# An antibody Fv against a DUF59 domain-containing protein

The starting design is an antibody Fv that sits against a strand, a helix and nearby loops of a DUF59 domain-containing protein from a Chloroflexota bacterium. All structures and binding changes here come from computation, not measurement.

Target: MSEQTVSREDVIAVLEGVLDPELHLDIWNLGLVYEVKPDAGKVDIEMTLTSPMCPYGPQLISETQRSVEEMEKVDEVNIEIVWDPPWSMDMMSEDLKFMLGRG

Starting design: VH: QVQLQQSGAELAKPGASVNLSCKASGYTFTSSLMHWVKQRPGQGLEWIGYIFPKLNILSYNQQFKDKATLTADKSSSTAYMQLSRLTYEDSSVYYCARDLHEEFSLDLIMDVWGTGTTVTVSS VL: DVLMTQIPLSLPVSLGDQASISCRSSQNLVDEDGNIYLEWYLQKPGQSPKLLIYKGSNRFSGVPDRFSGSGSGTDFTLKISRVEAEDLGVYYCFQGAYGPATFGSGTKLEIK

Structure prediction before any mutation:
Amino acid sequence: MSEQTVSREDVIAVLEGVLDPELHLDIWNLGLVYEVKPDAGKVDIEMTLTSPMCPYGPQLISETQRSVEEMEKVDEVNIEIVWDPPWSMDMMSEDLKFMLGRG
Amino acid sequence: QVQLQQSGAELAKPGASVNLSCKASGYTFTSSLMHWVKQRPGQGLEWIGYIFPKLNILSYNQQFKDKATLTADKSSSTAYMQLSRLTYEDSSVYYCARDLHEEFSLDLIMDVWGTGTTVTVSS
Amino acid sequence: DVLMTQIPLSLPVSLGDQASISCRSSQNLVDEDGNIYLEWYLQKPGQSPKLLIYKGSNRFSGVPDRFSGSGSGTDFTLKISRVEAEDLGVYYCFQGAYGPATFGSGTKLEIK
């Protein structure tokens, strides 16, 4: 019986379920997650926020950590909060940009 | 009494690494951010970054991202900073400082400071 | 990076004088709700820094009421109504609203 380790795609699927509380859009399609690096039971994430003084920032970051930590086969999650490059609307997924620009 | 006890002075050669420690007592170590701050001789303060031990959340000043590595040992209530590939410009006093908030917060307020560790890099 | 400019760099005073230290940020430090993301620290000679004022105007526990912080937007002031010998040292403003967090250059309060 083989055991699968967590894949990058599995983590992304969880991140697609984590919503920015102001925009009600997921952090993956918003482009807030700059890196996802699973390694066996460990997941390292680099993420940012849409603005530096976001009042919901701490809750969003904590929810992200917990959502990934709750995955089966995940033992450890480390999140680094990064501010360079600053987030911009250009970082949103092409699907999301299309939805917002066409109407 | 909330206290942050920092490790003793370090002498190192260029290219080496040092590991600085900051032992916390008198409060719940995992519930507050631990900040690290650099002060060059006769100069001002530079913020290096923080670690939130409860959830392993980190943030670095980009200038220090390839220089400093922040870790925490929850069982010993000790925060660590490793400085790598030392140069003469890394000679400084390094402080740890606890954040006022007893939860993860982006409102950074350093209410208790350690005594500082002097690092001297010379050949 | 948010630049924090302090004026003056050195402030000689006589005991009992009022002292005023200015800090200007290159970015707005006040959010839409009016929360101010600016702190003041004092480093006395030979000591670690200590928190004086947080969120623009709140005195930290044990800080005498002769210290007051004010300001908004990008311009902030720390005032000492009657300078005492124990107030000597270097004062730093600090912002943690924008990453990376940054300190001001410092203002040395010293006796004439």

Numbering is sequential along each chain. In CDR-H2, heavy-chain N56, L58 and S59 hydrogen-bond to the backbone of the target strand at I79 and I81, while heavy-chain K65 forms salt bridges with target E46 and E80. In CDR-H3, heavy-chain F104 and L106 cover the helix around target P58. The light chain gathers around target M53.

## Heavy-chain L58I and L106S

Heavy-chain L58 pairs its backbone with target I79 and I81, and heavy-chain L106 rests on target G57 and P58. In terms of predicted binding, L58I with L106S is a large step backward from the starting design. No reliable pose emerges, so contacts cannot explain the loss.

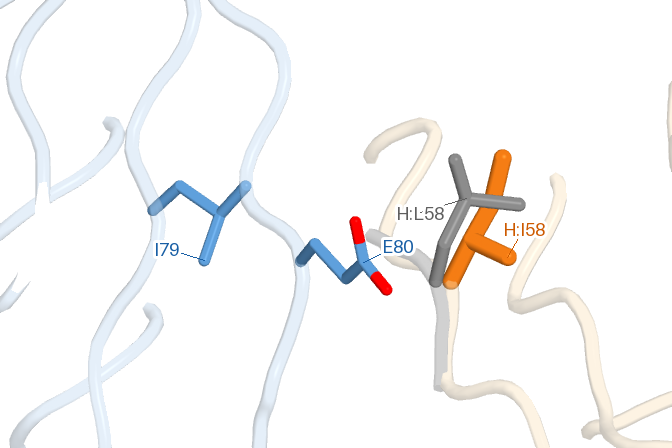
Heavy-chain L58I beside target I79 and E80, with the old side chain gray, the new one orange and target residues blue. In every panel, a dashed line is a polar contact in that particular model; the description keeps to bonds found in a majority of the models.

## Heavy-chain N56L and L106I

Heavy-chain N56 hydrogen-bonds to target N78 and the I79 backbone, while heavy-chain L106 covers target G57 and P58. With N56L and L106I, interaction is expected to be strongly disfavored.

The new leucine touches target E76 and N78 without those hydrogen bonds, and the isoleucine keeps only target P58. Light-chain Y98 also loses target M53. Weaker strand pairing and thinner helix coverage may both contribute.

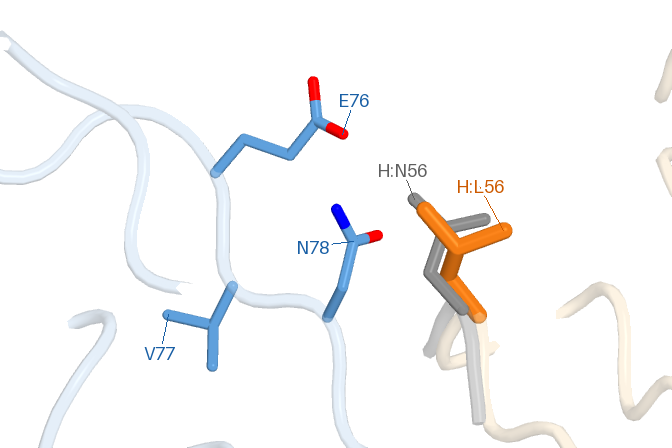
Heavy-chain N56L beside target E76, V77 and N78.

## Heavy-chain F104L and L106W

Heavy-chain F104 lies against target P58, I61 and I81, and heavy-chain L106 against target G57 and P58. In silico, F104L with L106W should lower affinity sharply.

The leucine gives up target I81. The tryptophan adds target L49, I61 and I81 and hydrogen-bonds to the target C54 backbone, but light-chain Y98 loses target M53. The bulky ring may gain local contact at the expense of overall fit.

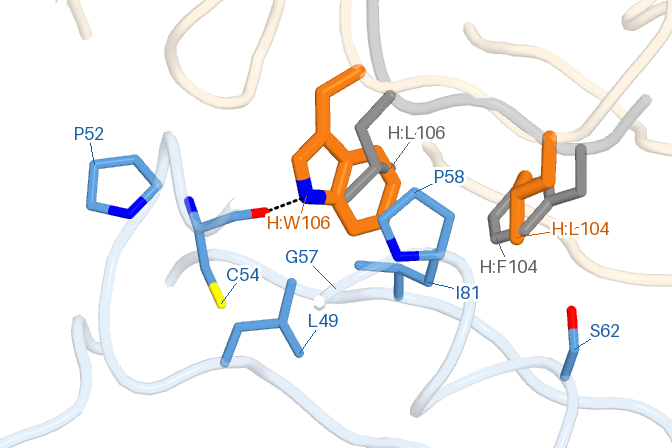
Heavy-chain F104L and L106W among target L49, C54, G57, P58 and I81.

## Heavy-chain I57L and light-chain N28F

Heavy-chain I57 nestles against target I61 and I81, whereas light-chain N28 only grazes target M53. The design carrying I57L and N28F is predicted to bind much worse. Its placement is too uncertain to reveal why.

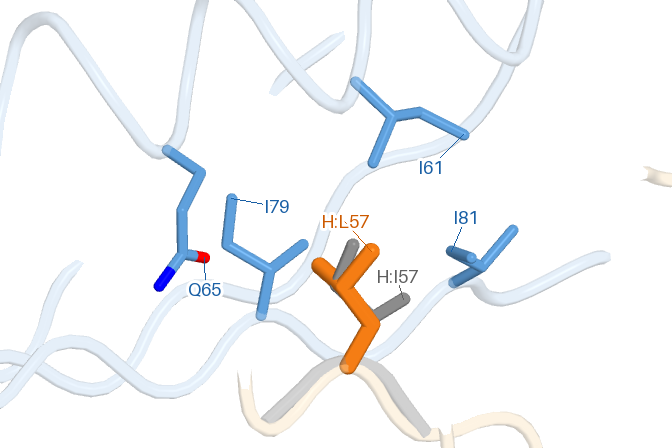
Heavy-chain I57L beside target I61, Q65, I79 and I81.

## Heavy-chain S59H and light-chain G99I

Heavy-chain S59 hydrogen-bonds to the target I81 backbone, and light-chain G99 brushes target W83. For modelled binding, S59H with G99I is a major step backward. Both substitutions add bulk, but without a dependable pose, crowding is only a guess.

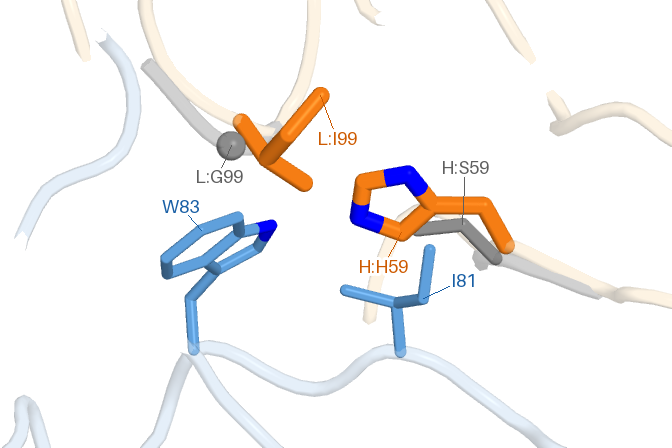
Heavy-chain S59H and light-chain G99I beside target I81 and W83.

## Heavy-chain L55A and light-chain Y98L

Heavy-chain L55 leans on target S62 and Q65, and light-chain Y98 on target P52 and M53. With L55A and Y98L, interaction is predicted to be favored. Both carry forward into the best design so far.

The alanine keeps target Q65, and the leucine keeps target P52 and M53. Heavy-chain L106 gains target I61 and light-chain P100 gains target W83, while heavy-chain F104 loses target I81 and light-chain A97 loosens from target M53. Smaller side chains may let the Fv settle differently, though neither substitution can be credited alone.

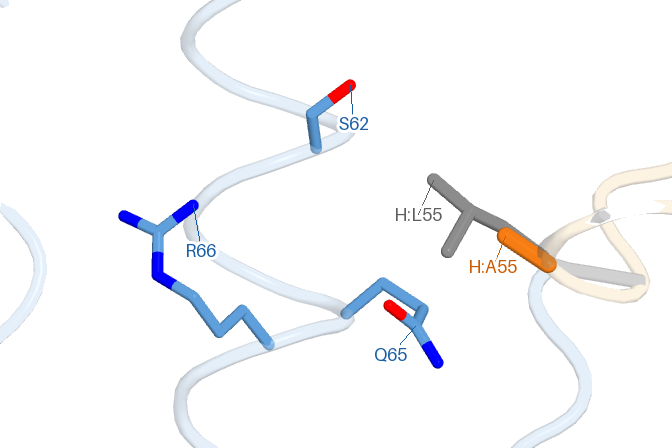
Heavy-chain L55A beside target S62, Q65 and R66.

## Heavy-chain N56H and light-chain A97I

Heavy-chain N56 hydrogen-bonds to target N78 and I79, and light-chain A97 now skims target P52 and M53. By computation, N56H with A97I should lower affinity relative to the best design so far.

Histidine preserves the hydrogen bonds and isoleucine meets target M53, but light-chain P100 loses target W83. That loss may outweigh the added contact.

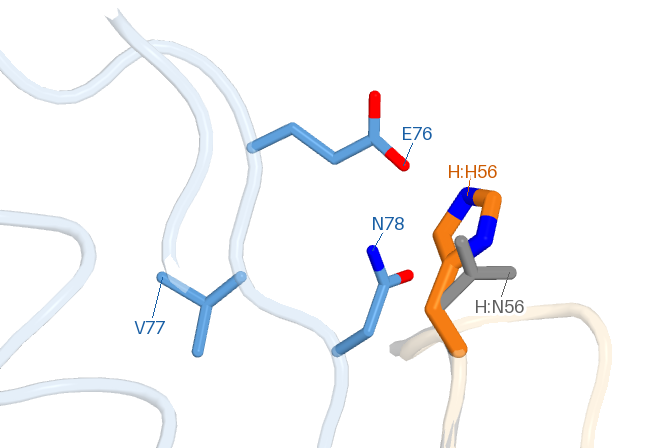
Heavy-chain N56H beside target E76, V77 and N78.

## Heavy-chain L106N and light-chain G99R

Heavy-chain L106 spans target G57, P58 and I61, while light-chain G99 lightly touches target P52 and W83. The design with L106N and G99R is expected to bind far worse.

Asparagine retains only target P58. Arginine reaches target W83, which light-chain P100 loses. Heavy-chain F104 regains target I81 and light-chain A97 regains target M53, but a polar amide probably suits the nonpolar helix surface poorly.

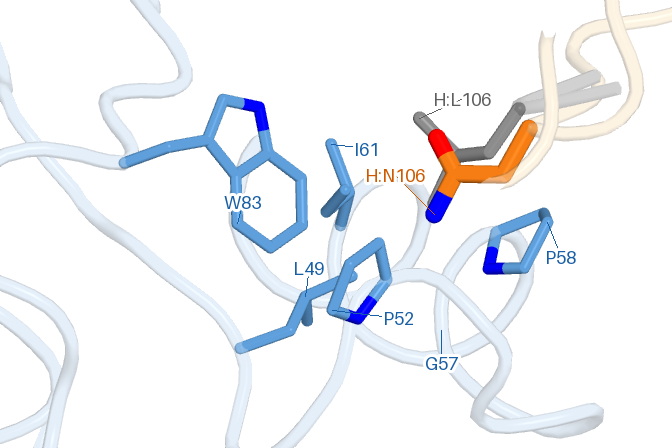
Heavy-chain L106N among target L49, G57, P58, I61 and W83.

## Heavy-chain I57V and L106S

Heavy-chain I57 contacts target I61 and I81, and heavy-chain L106 contacts target G57, P58 and I61. In terms of predicted binding, I57V with L106S falls far behind the best design so far.

Valine keeps the old contacts and adds target I79, whereas serine only skims target P52, C54 and P58. Uncovering the helix is the likelier cause.

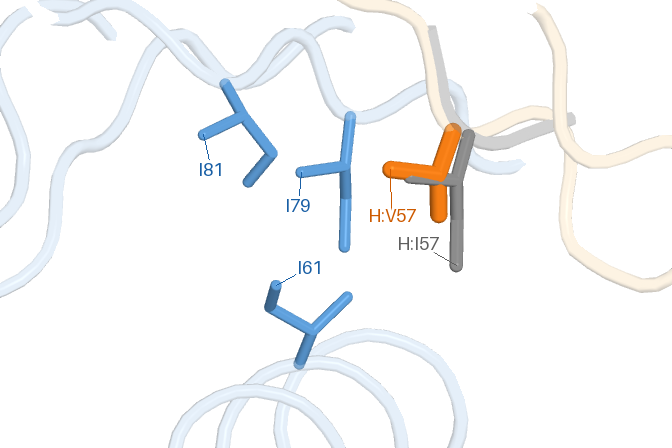
Heavy-chain I57V beside target I61, I79 and I81.

## Heavy-chain A55N and F104I

Heavy-chain A55 touches target Q65, and heavy-chain F104 covers target P58 and I61. With A55N and F104I, the modelled interaction is strongly disfavored.

Asparagine keeps target Q65, but isoleucine loses target I61. Although heavy-chain L106 gains target L49, heavy-chain N56 loses its hold on target N78 and I79. The pair seems to disturb both helix packing and strand pairing.

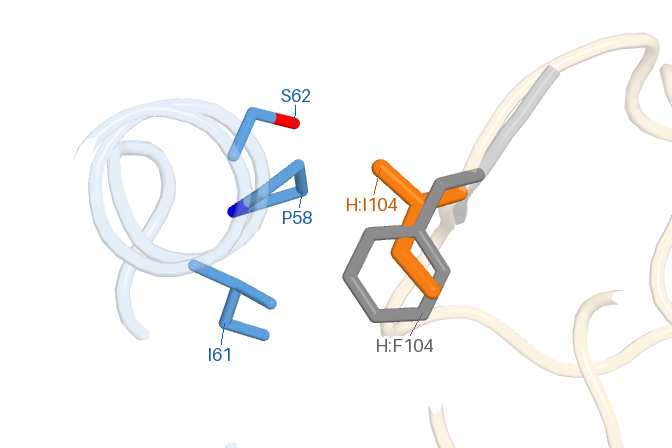
Heavy-chain F104I beside target P58, I61 and S62.

## Heavy-chain L58W and light-chain L29N

Heavy-chain L58 holds target I79 and I81 through its backbone, and light-chain L29 hardly reaches target M53. In silico, L58W with L29N should raise affinity. Both substitutions join the best design so far.

Tryptophan keeps the backbone bonds and lies across target N78 and E80, while the asparagine has no lasting target contact. Alternate side chains on a strand point the same way, so a broad ring can cover both. This plausibly explains the gain, although neither substitution is tested alone.

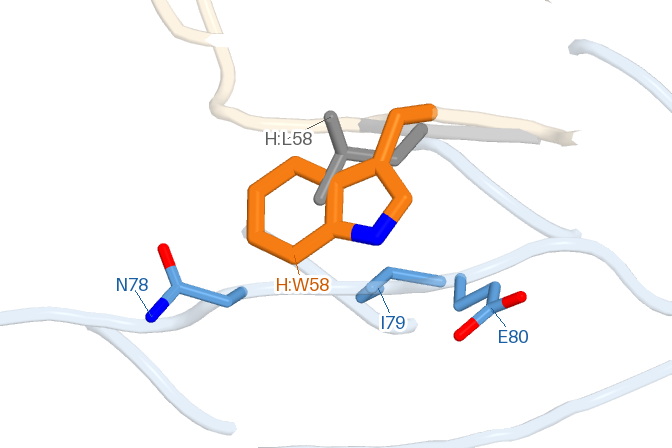
Heavy-chain L58W beside target N78, I79 and E80.

## Heavy-chain W58I and light-chain L98W

Heavy-chain W58 covers target N78 and E80, and light-chain L98 rests on target M53. The design with W58I and L98W is predicted to bind much worse.

Isoleucine keeps only the backbone bonds, while the new tryptophan contacts target P52 and M53. Among other shifts, heavy-chain L106 loses target I61 and light-chain P100 loses target W83. Removing the ring from the strand probably hurts, and light-chain bulk may add to the cost.

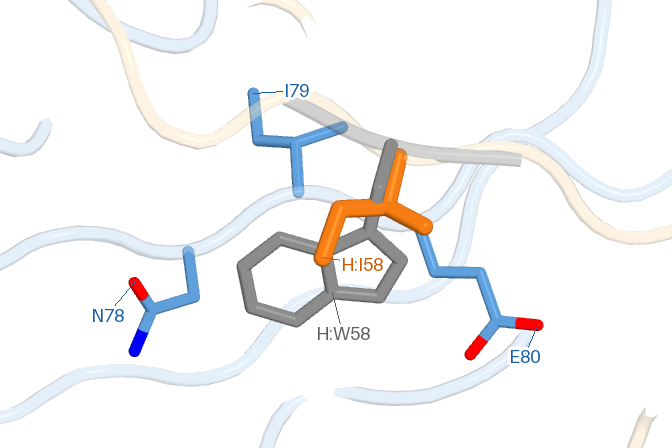
Heavy-chain W58I beside target N78, I79 and E80.

## Heavy-chain Y50E and S105V

Heavy-chain Y50 and S105 make glancing contact with target I81 and P58, respectively. For computed binding, Y50E with S105V is a step backward.

Glutamate finds no stable partner, and valine still only grazes target P58. Heavy-chain F104 regains target I81, but heavy-chain S59 loses its hydrogen bond there. Peripheral residues may therefore help position their neighbors.

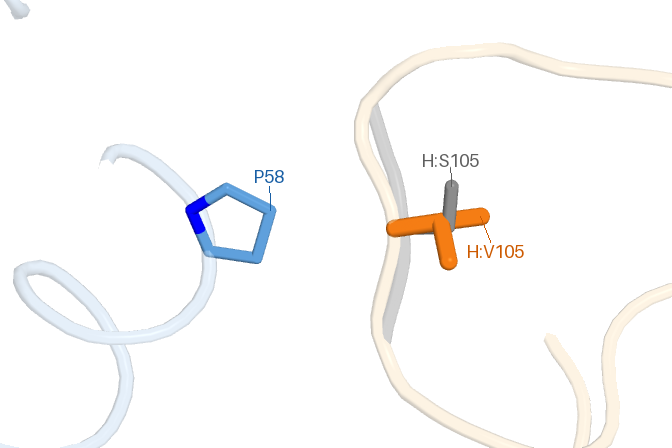
Heavy-chain S105V beside target P58.

## Heavy-chain W58I and L106T

Heavy-chain W58 lies over target N78 and E80, and heavy-chain L106 now reaches target G57, P58, I61 and W83. With W58I and L106T, interaction is expected to be disfavored.

Isoleucine again retains just the backbone bonds, and threonine merely brushes target P52 and P58. Lost packing at both sites is the likely reason.

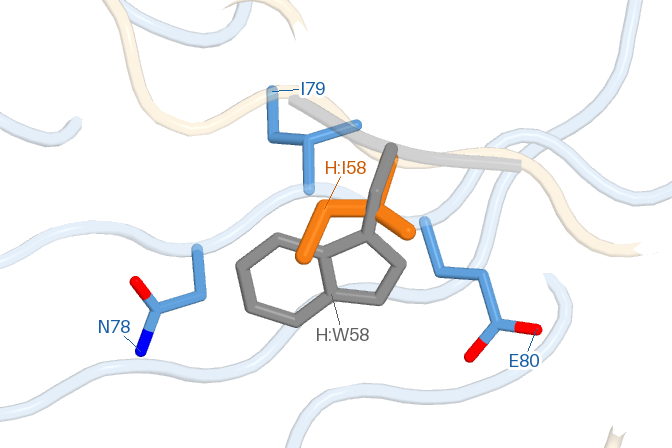
Heavy-chain W58I with target N78, I79 and E80.

## Heavy-chain N56S and light-chain G99A

Heavy-chain N56 hydrogen-bonds to target N78 and I79, and light-chain G99 sits at the fringe of target P52 and W83. By computation, N56S with G99A should lower affinity greatly.

Serine preserves the bonds and alanine meets target W83, yet light-chain P100 loses target W83 and heavy-chain L106 loses target I61. Even an added methyl group may shift the fit, though the serine could share responsibility.

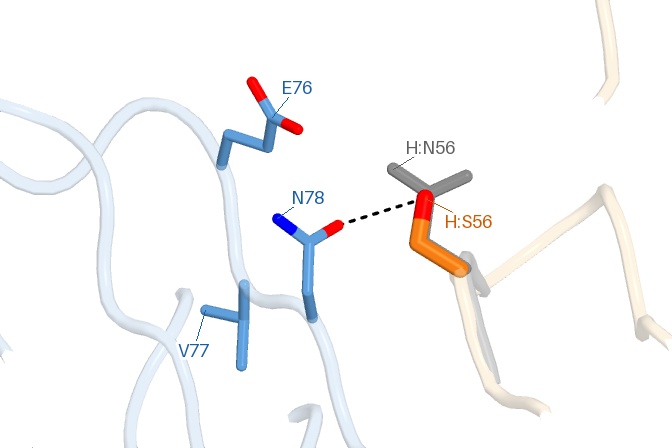
Heavy-chain N56S beside target E76, V77 and N78.

## Heavy-chain N56I and S59T

Heavy-chain N56 hydrogen-bonds to target N78 and I79, and heavy-chain S59 both touches and hydrogen-bonds to target I81. The design with N56I and S59T is predicted to bind far worse.

Threonine keeps the serine's contacts, but the isoleucine side chain cannot hydrogen-bond to target N78. Despite some new packing nearby, heavy-chain K65 loses its salt bridge to target E46 and heavy-chain L106 loses target I61. The missing polar interactions probably contribute.

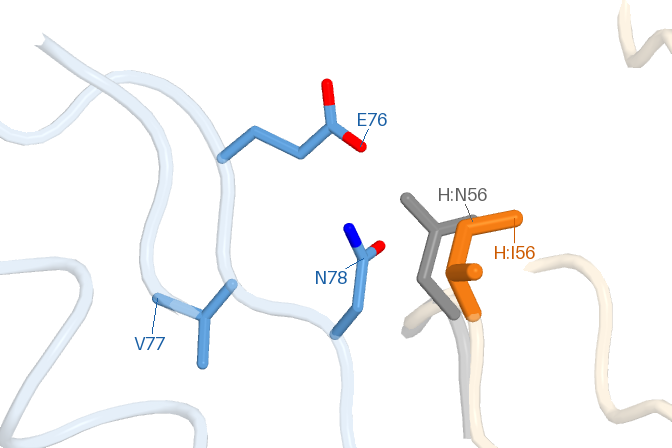
Heavy-chain N56I beside target E76, V77 and N78.

## What this target wants from a binder

The best design overall carries heavy-chain L55A and L58W with light-chain L29N and Y98L. It has a confidently modelled interface and is predicted to bind far better than the start.

Final design: VH: QVQLQQSGAELAKPGASVNLSCKASGYTFTSSLMHWVKQRPGQGLEWIGYIFPKANIWSYNQQFKDKATLTADKSSSTAYMQLSRLTYEDSSVYYCARDLHEEFSLDLIMDVWGTGTTVTVSS VL: DVLMTQIPLSLPVSLGDQASISCRSSQNNVDEDGNIYLEWYLQKPGQSPKLLIYKGSNRFSGVPDRFSGSGSGTDFTLKISRVEAEDLGVYYCFQGALGPATFGSGTKLEIK

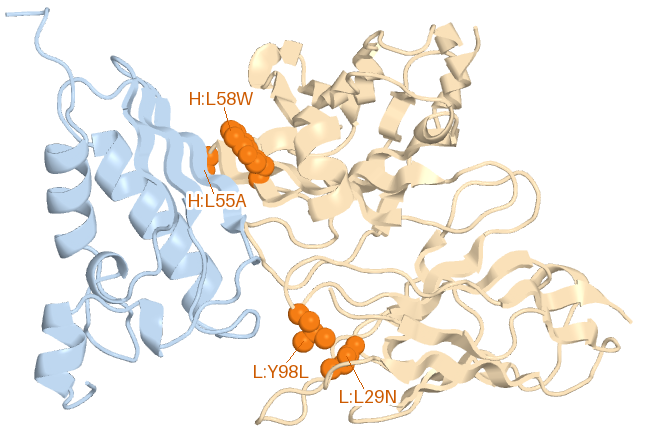
The final complex, with the target pale blue, the binder pale orange and side chains that differ from the start as orange spheres.

The predictions favor backbone pairing with target I79 and I81, with a broad aromatic at heavy-chain 58 covering target N78 and E80. Around it, heavy-chain N56 and S59 supply small hydrogen-bonding side chains, heavy-chain I57 supplies nonpolar packing, and heavy-chain K65 offers positive charge to target E46 and E80.

On the helix at target P58 and I61, they favor the nonpolar shapes of heavy-chain F104 and L106, with a small residue at heavy-chain 55. Light-chain Y37 and L98 cover target M53, and light-chain G99 appears to leave room for the adjacent P100 to meet target W83.

Because substitutions come in pairs, individual preferences remain inferences. Still, the predictions argue against polar, beta-branched or oversized residues at heavy-chain 106, removing the ring at heavy-chain 58 or 104, replacing heavy-chain N56, and adding a side chain at light-chain 99.